# Mutational analysis of a minibinder designed against Hsp15

The starting design is a 76-residue minibinder modelled with its second helix lying across strands of the target, the ribosome-associated heat shock protein Hsp15. All structures and mutational effects described here come from computation, not experiment.

Target sequence: MRLDKFLWFTRLTKTRTLAQALAAEGHLRIDGRAVDRAHAEVRVGQVLSFPLHGRVRVLRVLALPARRGSAPEAQACYDDLAPPPQAANVSQQAASD

Starting binder sequence: QIKKFKSFEEFSKETKEVMRKKYGLSEKEEILLDAFLSHLWLFVKKNKGYVNFNKLISGARNFIENGIFTEKFYSQ

Predicted structure:
Amino acid sequence: MRLDKFLWFTRLTKTRTLAQALAAEGHLRIDGRAVDRAHAEVRVGQVLSFPLHGRVRVLRVLALPARRGSAPEAQACYDDLAPPPQAANVSQQAASD
Amino acid sequence: QIKKFKSFEEFSKETKEVMRKKYGLSEKEEILLDAFLSHLWLFVKKNKGYVNFNKLISGARNFIENGIFTEKFYSQ
């Protein structure tokens, strides 16, 4: 599947234009190899890492979406390996209970 | 303590050896460490291969545990 479509369909980016820019800048890596083309191939089992909005995202591809689905469907397509800072403590203290 | 690395391979290998010896790394933590080093190398390379090794190790642990990435402490 094209890298730019994967980023957009999984809602990792808000727009396809941002997905294309992210893929073309040479800062995204697939299994540790830098890519510089928006049409680079993405396969199930690969690890993607890339800088976005001041973070480095690291995720494993679990499925390849056929279209830009809902947020739950998008999140089911990958395993987010790098914990978000605020979510790391939610289970203990910051829970709204 | 400032170290100079000539290549990503040297940078990655030495850093991983220290991290594994110091903390022991799970498979997920190995993946996170790889990603951290790969993205950090862009800044280390711009700094002619020089990096503060103690800050490198602390930064890698912080990324693995908290997902925090900052390059400012490594560029000087």

Along binder helix 2, K28, I31, L32 and A35 cover a hydrophobic patch formed by target V47, V58, L81 and A82. Further along, S38 meets target R29, and H39 hydrogen-bonds to target S49. F63 in helix 3 and F69 in the following loop both rest on target V56. Throughout, residues belong to the binder unless assigned to the target.

## 1. L32F, H39Y, V51I, F73E

In helix 2, L32 contacts target V58, L81 and A82, and H39 contacts target R29, S49, F50 and V56; V51 (strand 2) and F73 (loop) have no stable partner. Mutating all four is predicted to be severely damaging. No reliable binding mode emerges, possibly because the larger rings at 32 and 39 crowd the interface.

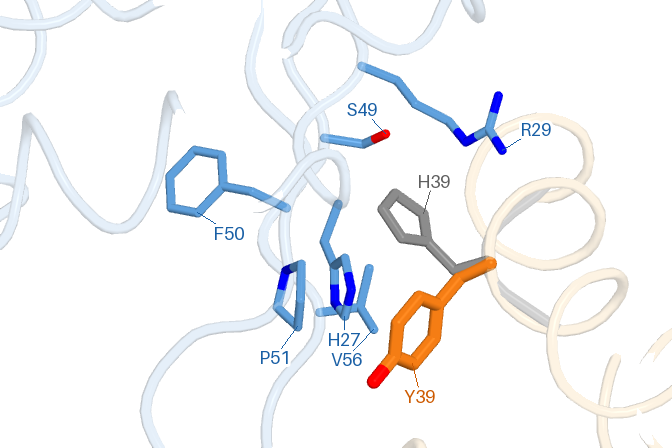
H39Y superposed on the earlier pose, with the old side chain gray, the new one orange, and target H27, R29, S49, F50, P51 and V56 blue. Dashes in these pictures mark polar contacts in a single prediction; the text follows the consensus of the predictions, so the two can differ.

## 2. I31V, L32W, S38E, F63V

This candidate alters I31, which touches target V47 and L81, L32 and F63, which share target V58, and S38 beside target R29. Predicted affinity decreases sharply, and the binder cannot be placed with confidence. Reshaping several hydrophobic side chains at once probably spoils their fit.

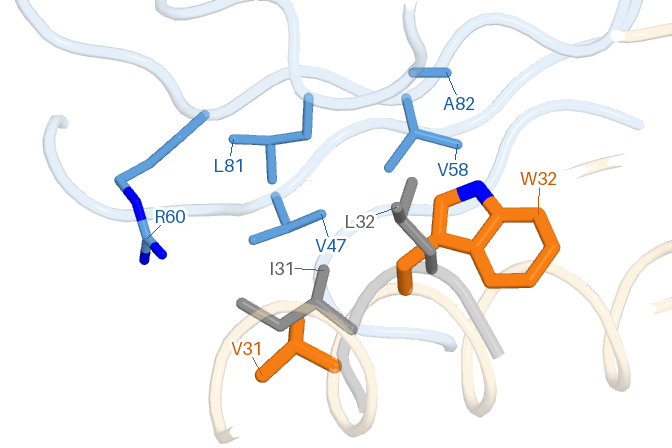
L32W and I31V overlaid on the earlier pose, with target V47, V58, R60, L81 and A82.

## 3. K28V, L32W, H39R

All three mutations fall in helix 2, where K28 and L32 lean on target L81 and H39 bonds to target S49. The candidate is predicted to bind far worse. Its placement is uncertain, though tryptophan and arginine may both be too large for these sites.

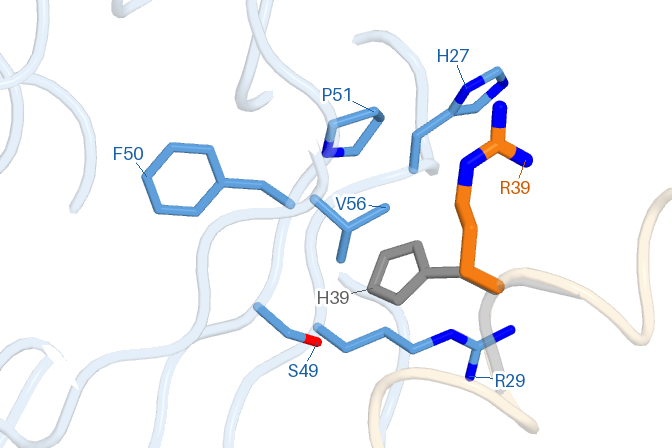
H39R superposed on the earlier pose, near target R29, S49, F50 and V56.

## 4. H39I

Isoleucine replaces the histidine that sits among target R29, S49, F50 and V56. This is predicted to impair binding. I39 still touches target S49, F50 and V56, but loses the hydrogen bond and the contact with target R29, suggesting that hydrophobic packing alone cannot substitute for the polar ring.

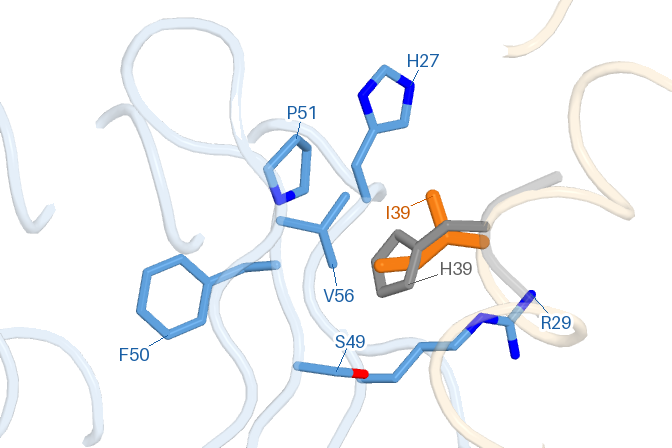
H39I among target R29, S49, F50 and V56.

## 5. I31Y, N52Y, G67R, E71Y

Of the residues replaced, I31 lies against target V47 and L81, loop residue G67 grazes target P83, and N52 (strand 2) and E71 (loop) make no lasting contact. Together the mutations are predicted to be highly damaging. No dependable complex is obtained; tyrosine may overfill site 31, or the loop may need glycine's flexibility.

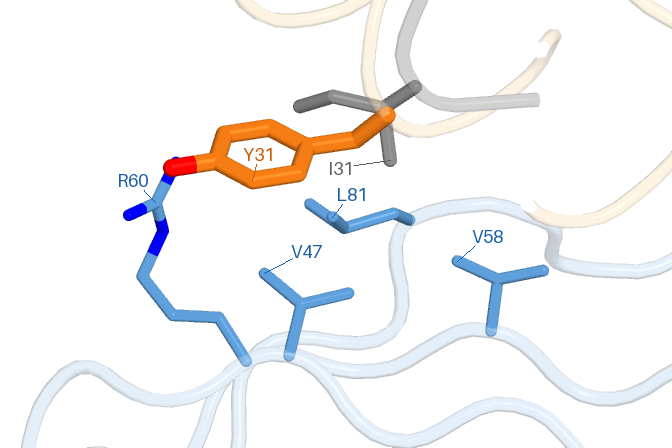
I31Y with target V47, V58, R60 and L81.

## 6. E17K

This mutation reverses a charge in helix 1, at a position with no steady target contact. It is predicted to be tolerated, without gain. K17 also stays clear of the target, which likely explains the lack of effect.

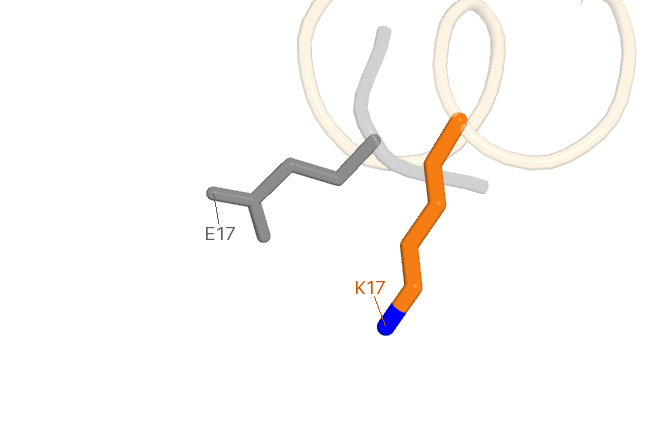
E17K, with no target residue close enough to draw.

## 7. E65V

Valine replaces a helix 3 glutamate that only brushes target P83. Predicted affinity is essentially unchanged. V65 remains just as peripheral, and a new contact between N66 and target N89 brings no evident benefit.

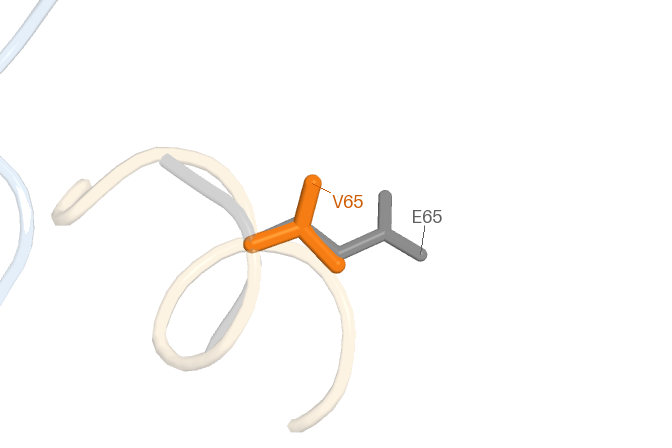
E65V, with the old binder overlaid on the new pose and no target residue in range.

## 8. K28Y

K28, which rests on target L81 from helix 2, becomes tyrosine. Binding is predicted to be much worse. Y28 makes no stable contact, I31 loses target L81, and F63 loses target V58, although H39 gains a hydrogen bond to the backbone of target H27. Lysine's long, flexible stem may help seat this end of the helix in a way the ring cannot.

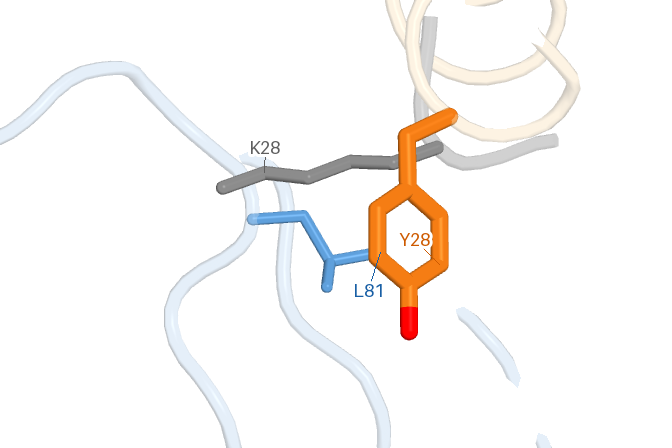
K28Y beside target L81.

## 9. S38D

The helix 2 serine next to target R29 becomes aspartate. The mutation is predicted to be advantageous, and this candidate replaces the starting design as the running best. D38 keeps the same contact. A negative charge near the arginine plausibly helps, although no salt bridge is seen.

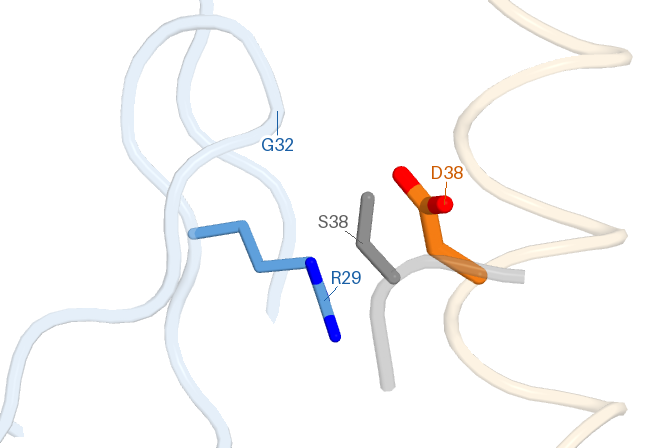
S38D with target R29 and G32.

## 10. I31Y, E65K, T70E

Before mutation, I31 contacts target V47 and L81, E65 skims target P83, and loop residue T70 has no steady partner. The combination is predicted to impair binding strongly. Y31 retains target V47 but loses L81, and K65 has no stable contact. A poorly fitting ring at 31 would agree with candidate 5, but neither candidate isolates it.

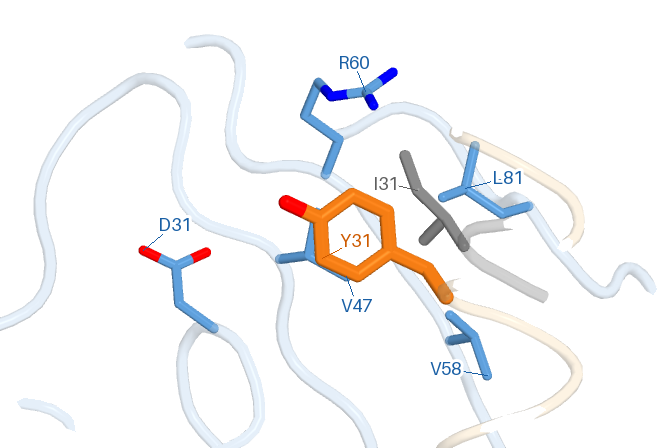
I31Y with target D31, V47, V58, R60 and L81.

## 11. K28S, H39F, L42E, N52P

In the running best, K28 meets target L81, H39 bonds to target S49, L42 in helix 2 grazes target H27, and N52 makes no regular contact. Predicted affinity decreases steeply with these mutations. E42 forms a salt bridge with target R29, and F39 packs broadly, reaching target P51, but the hydrogen bond disappears and S28 scarcely reaches target L81. These losses, or proline distorting strand 2, may outweigh the gains.

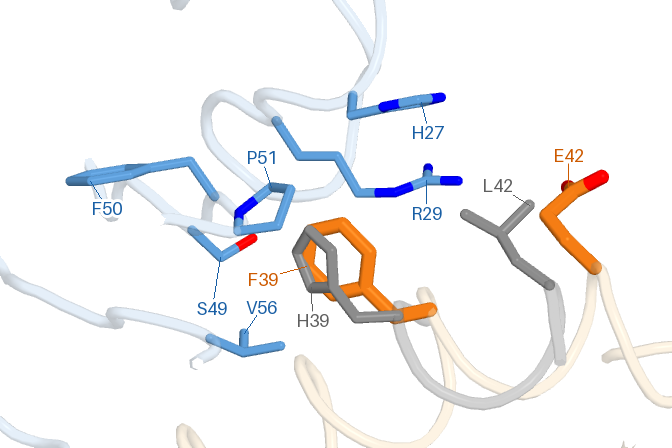
H39F and L42E with target H27, R29, S49, F50, P51 and V56.

## 12. L42F

Phenylalanine replaces L42, which lightly touches target H27. The candidate is predicted to bind about as well as the running best and is not carried forward. F42 finds no steady partner, so the ring apparently adds little in this setting.

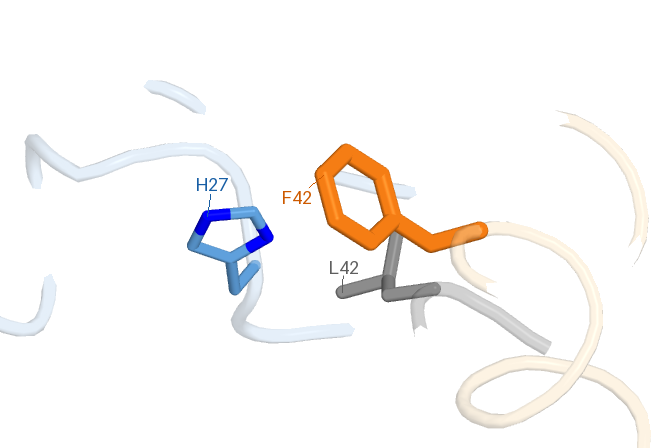
L42F near target H27.

## 13. A35M, K55A, I64M, N66S

A35 sits against target V58. In helix 3, K55 has no stable contact, while I64 and N66 skirt the target's proline-rich loop around P83. Changing all four is predicted to be very damaging, and no convincing arrangement is found. Methionine may not fit the space that alanine occupies, though the other mutations could contribute.

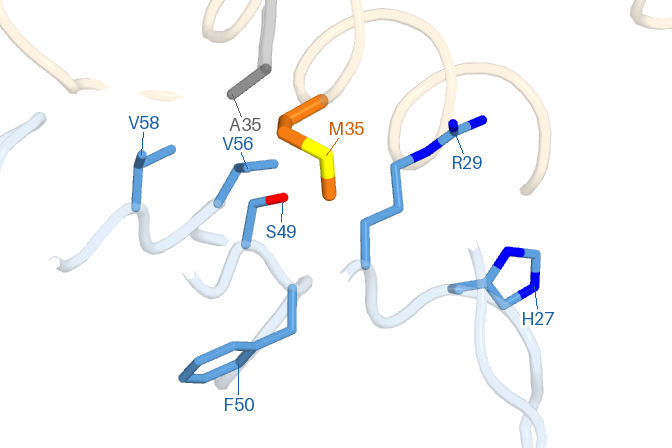
A35M with target residues including S49, F50, V56 and V58.

## 14. L40Y, L42F, N52D

Neither L40 in helix 2 nor N52 in strand 2 consistently touches the target, and L42 only just reaches target H27. This set is predicted to improve binding and joins S38D in the running best. F42 now packs against target H27, and F73 gains contacts with target H27 and P51, while Y40 and D52 stay off the interface. Since L42F alone is neutral, one or both of its companions may help position these rings.

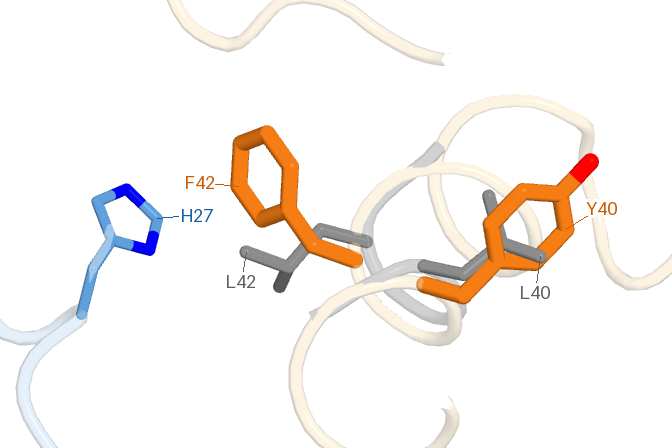
L42F and L40Y with target H27.

## 15. K6S

Serine replaces a loop lysine that has no steady partner on the target. Predicted affinity holds level, and the running best is retained. S6 is likewise too remote to be likely to matter.

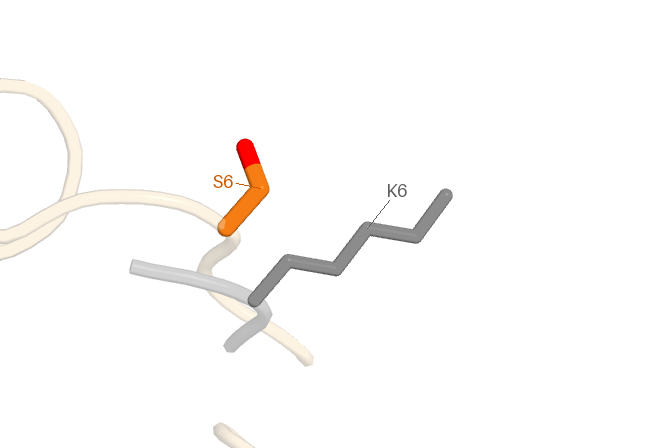
K6S, with no target residue near enough to show.

## 16. F63I, G67V, F69Y, F73V

These mutations span helix 3 and the following loop, where F63 contacts target V56 and V58, G67 brushes target P83, F69 meets target V56, and F73 meets target H27 and P51. The candidate is predicted to bind far worse and has no well-defined position on the target. Removing the rings at 63 and 73 may strip away important packing, but no single mutation can be blamed.

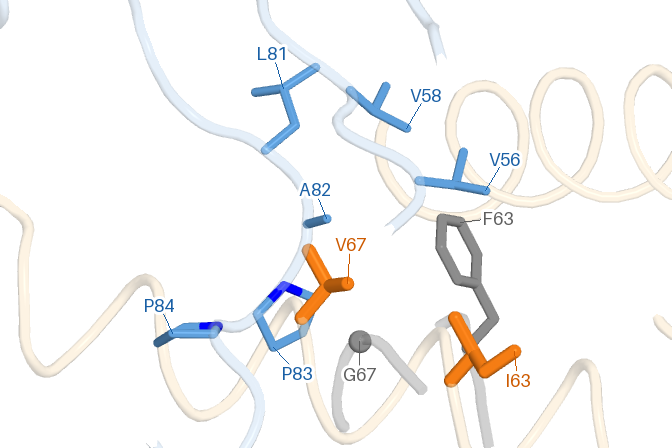
F63I and G67V superposed on the earlier pose, with target V56, V58, L81, A82, P83 and P84.

## 17. I31L, D38P, F69Y, Y74F

Here I31 starts on target V47 and L81, D38 on target R29, and F69 on target V56, while loop residue Y74 lacks a stable contact. A large decrease in predicted affinity follows. P38 and Y69 keep their partners and F74 gains none, but L31 merely grazes target R60. H39 loses target R29 and F73 loses target H27 and P51, whereas I68 picks up target P85. Altered branching at 31 and a proline within helix 2 may together shift the binder.

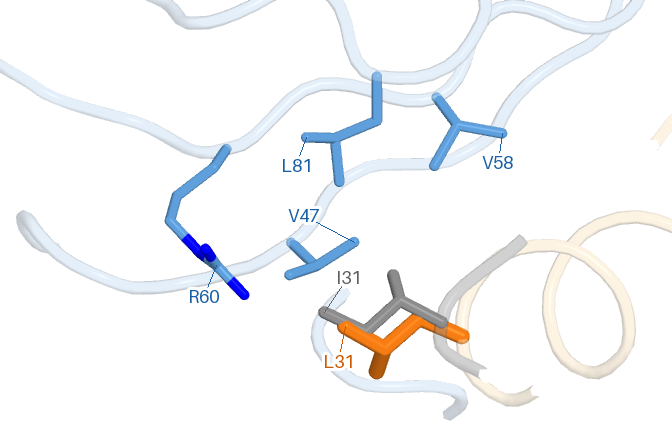
I31L with target V47, V58, R60 and L81.

## 18. E17K, K48G, Y50I, E65F

E17 (helix 1), K48 (loop) and Y50 (strand 2) make no persistent target contact, and E65 lies at the edge of target P83. Predicted affinity increases, and all four mutations enter the running best. F65 still only skims target P83 and the others remain unengaged, so their contacts do not explain the gain.

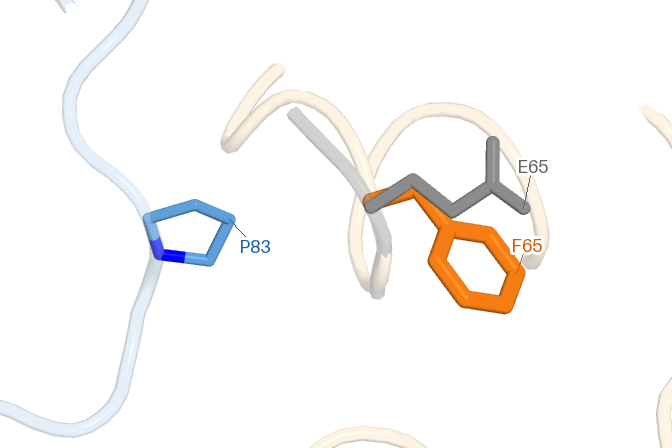
E65F near target P83.

## Final design

Candidate 18 is the best overall and is predicted to bind far better than the starting design. It carries E17K, S38D, L40Y, L42F, K48G, Y50I, N52D and E65F.

Final binder sequence: QIKKFKSFEEFSKETKKVMRKKYGLSEKEEILLDAFLDHYWFFVKKNGGIVDFNKLISGARNFIFNGIFTEKFYSQ

Its confidently modelled interface preserves the original hydrophobic contacts, and H39 bonds to both the side chain and backbone of target S49. At the C terminus, S75 hydrogen-bonds to target E25, and Q76 to the backbone of target L52 and H53.

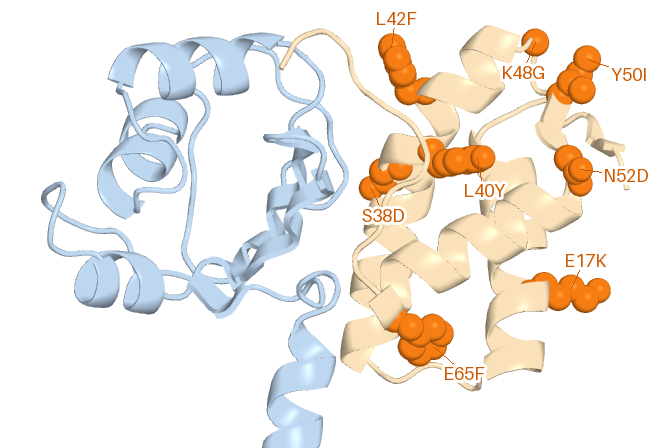
The final complex, with the target pale blue, the binder pale orange, and side chains that differ from the start as orange spheres.

## What Hsp15 favors in a binder

The predictions favor a helix that fits closely over target V47, V58, L81 and A82, with a long, flexible side chain at 28, aliphatic residues at 31 and 32, and a small one at 35. Beside this patch they favor polar partners: aspartate at 38 for target R29, and histidine at 39 for target S49. Phenylalanines at 63 and 69 cover target V56, and those at 42 and 73 extend the interface to target H27, apparently with help from residues outside it.

Tyrosine at 28 and isoleucine at 39 are each predicted to impair binding on their own. Combined mutations suggest, less certainly, avoiding added bulk at 31, 32 and 35, proline within helices or strands, and loss of the C-terminal aromatic rings. Overall, the predictions favor adding contacts at the rim only while the central packing and the hydrogen bond to target S49 stay intact.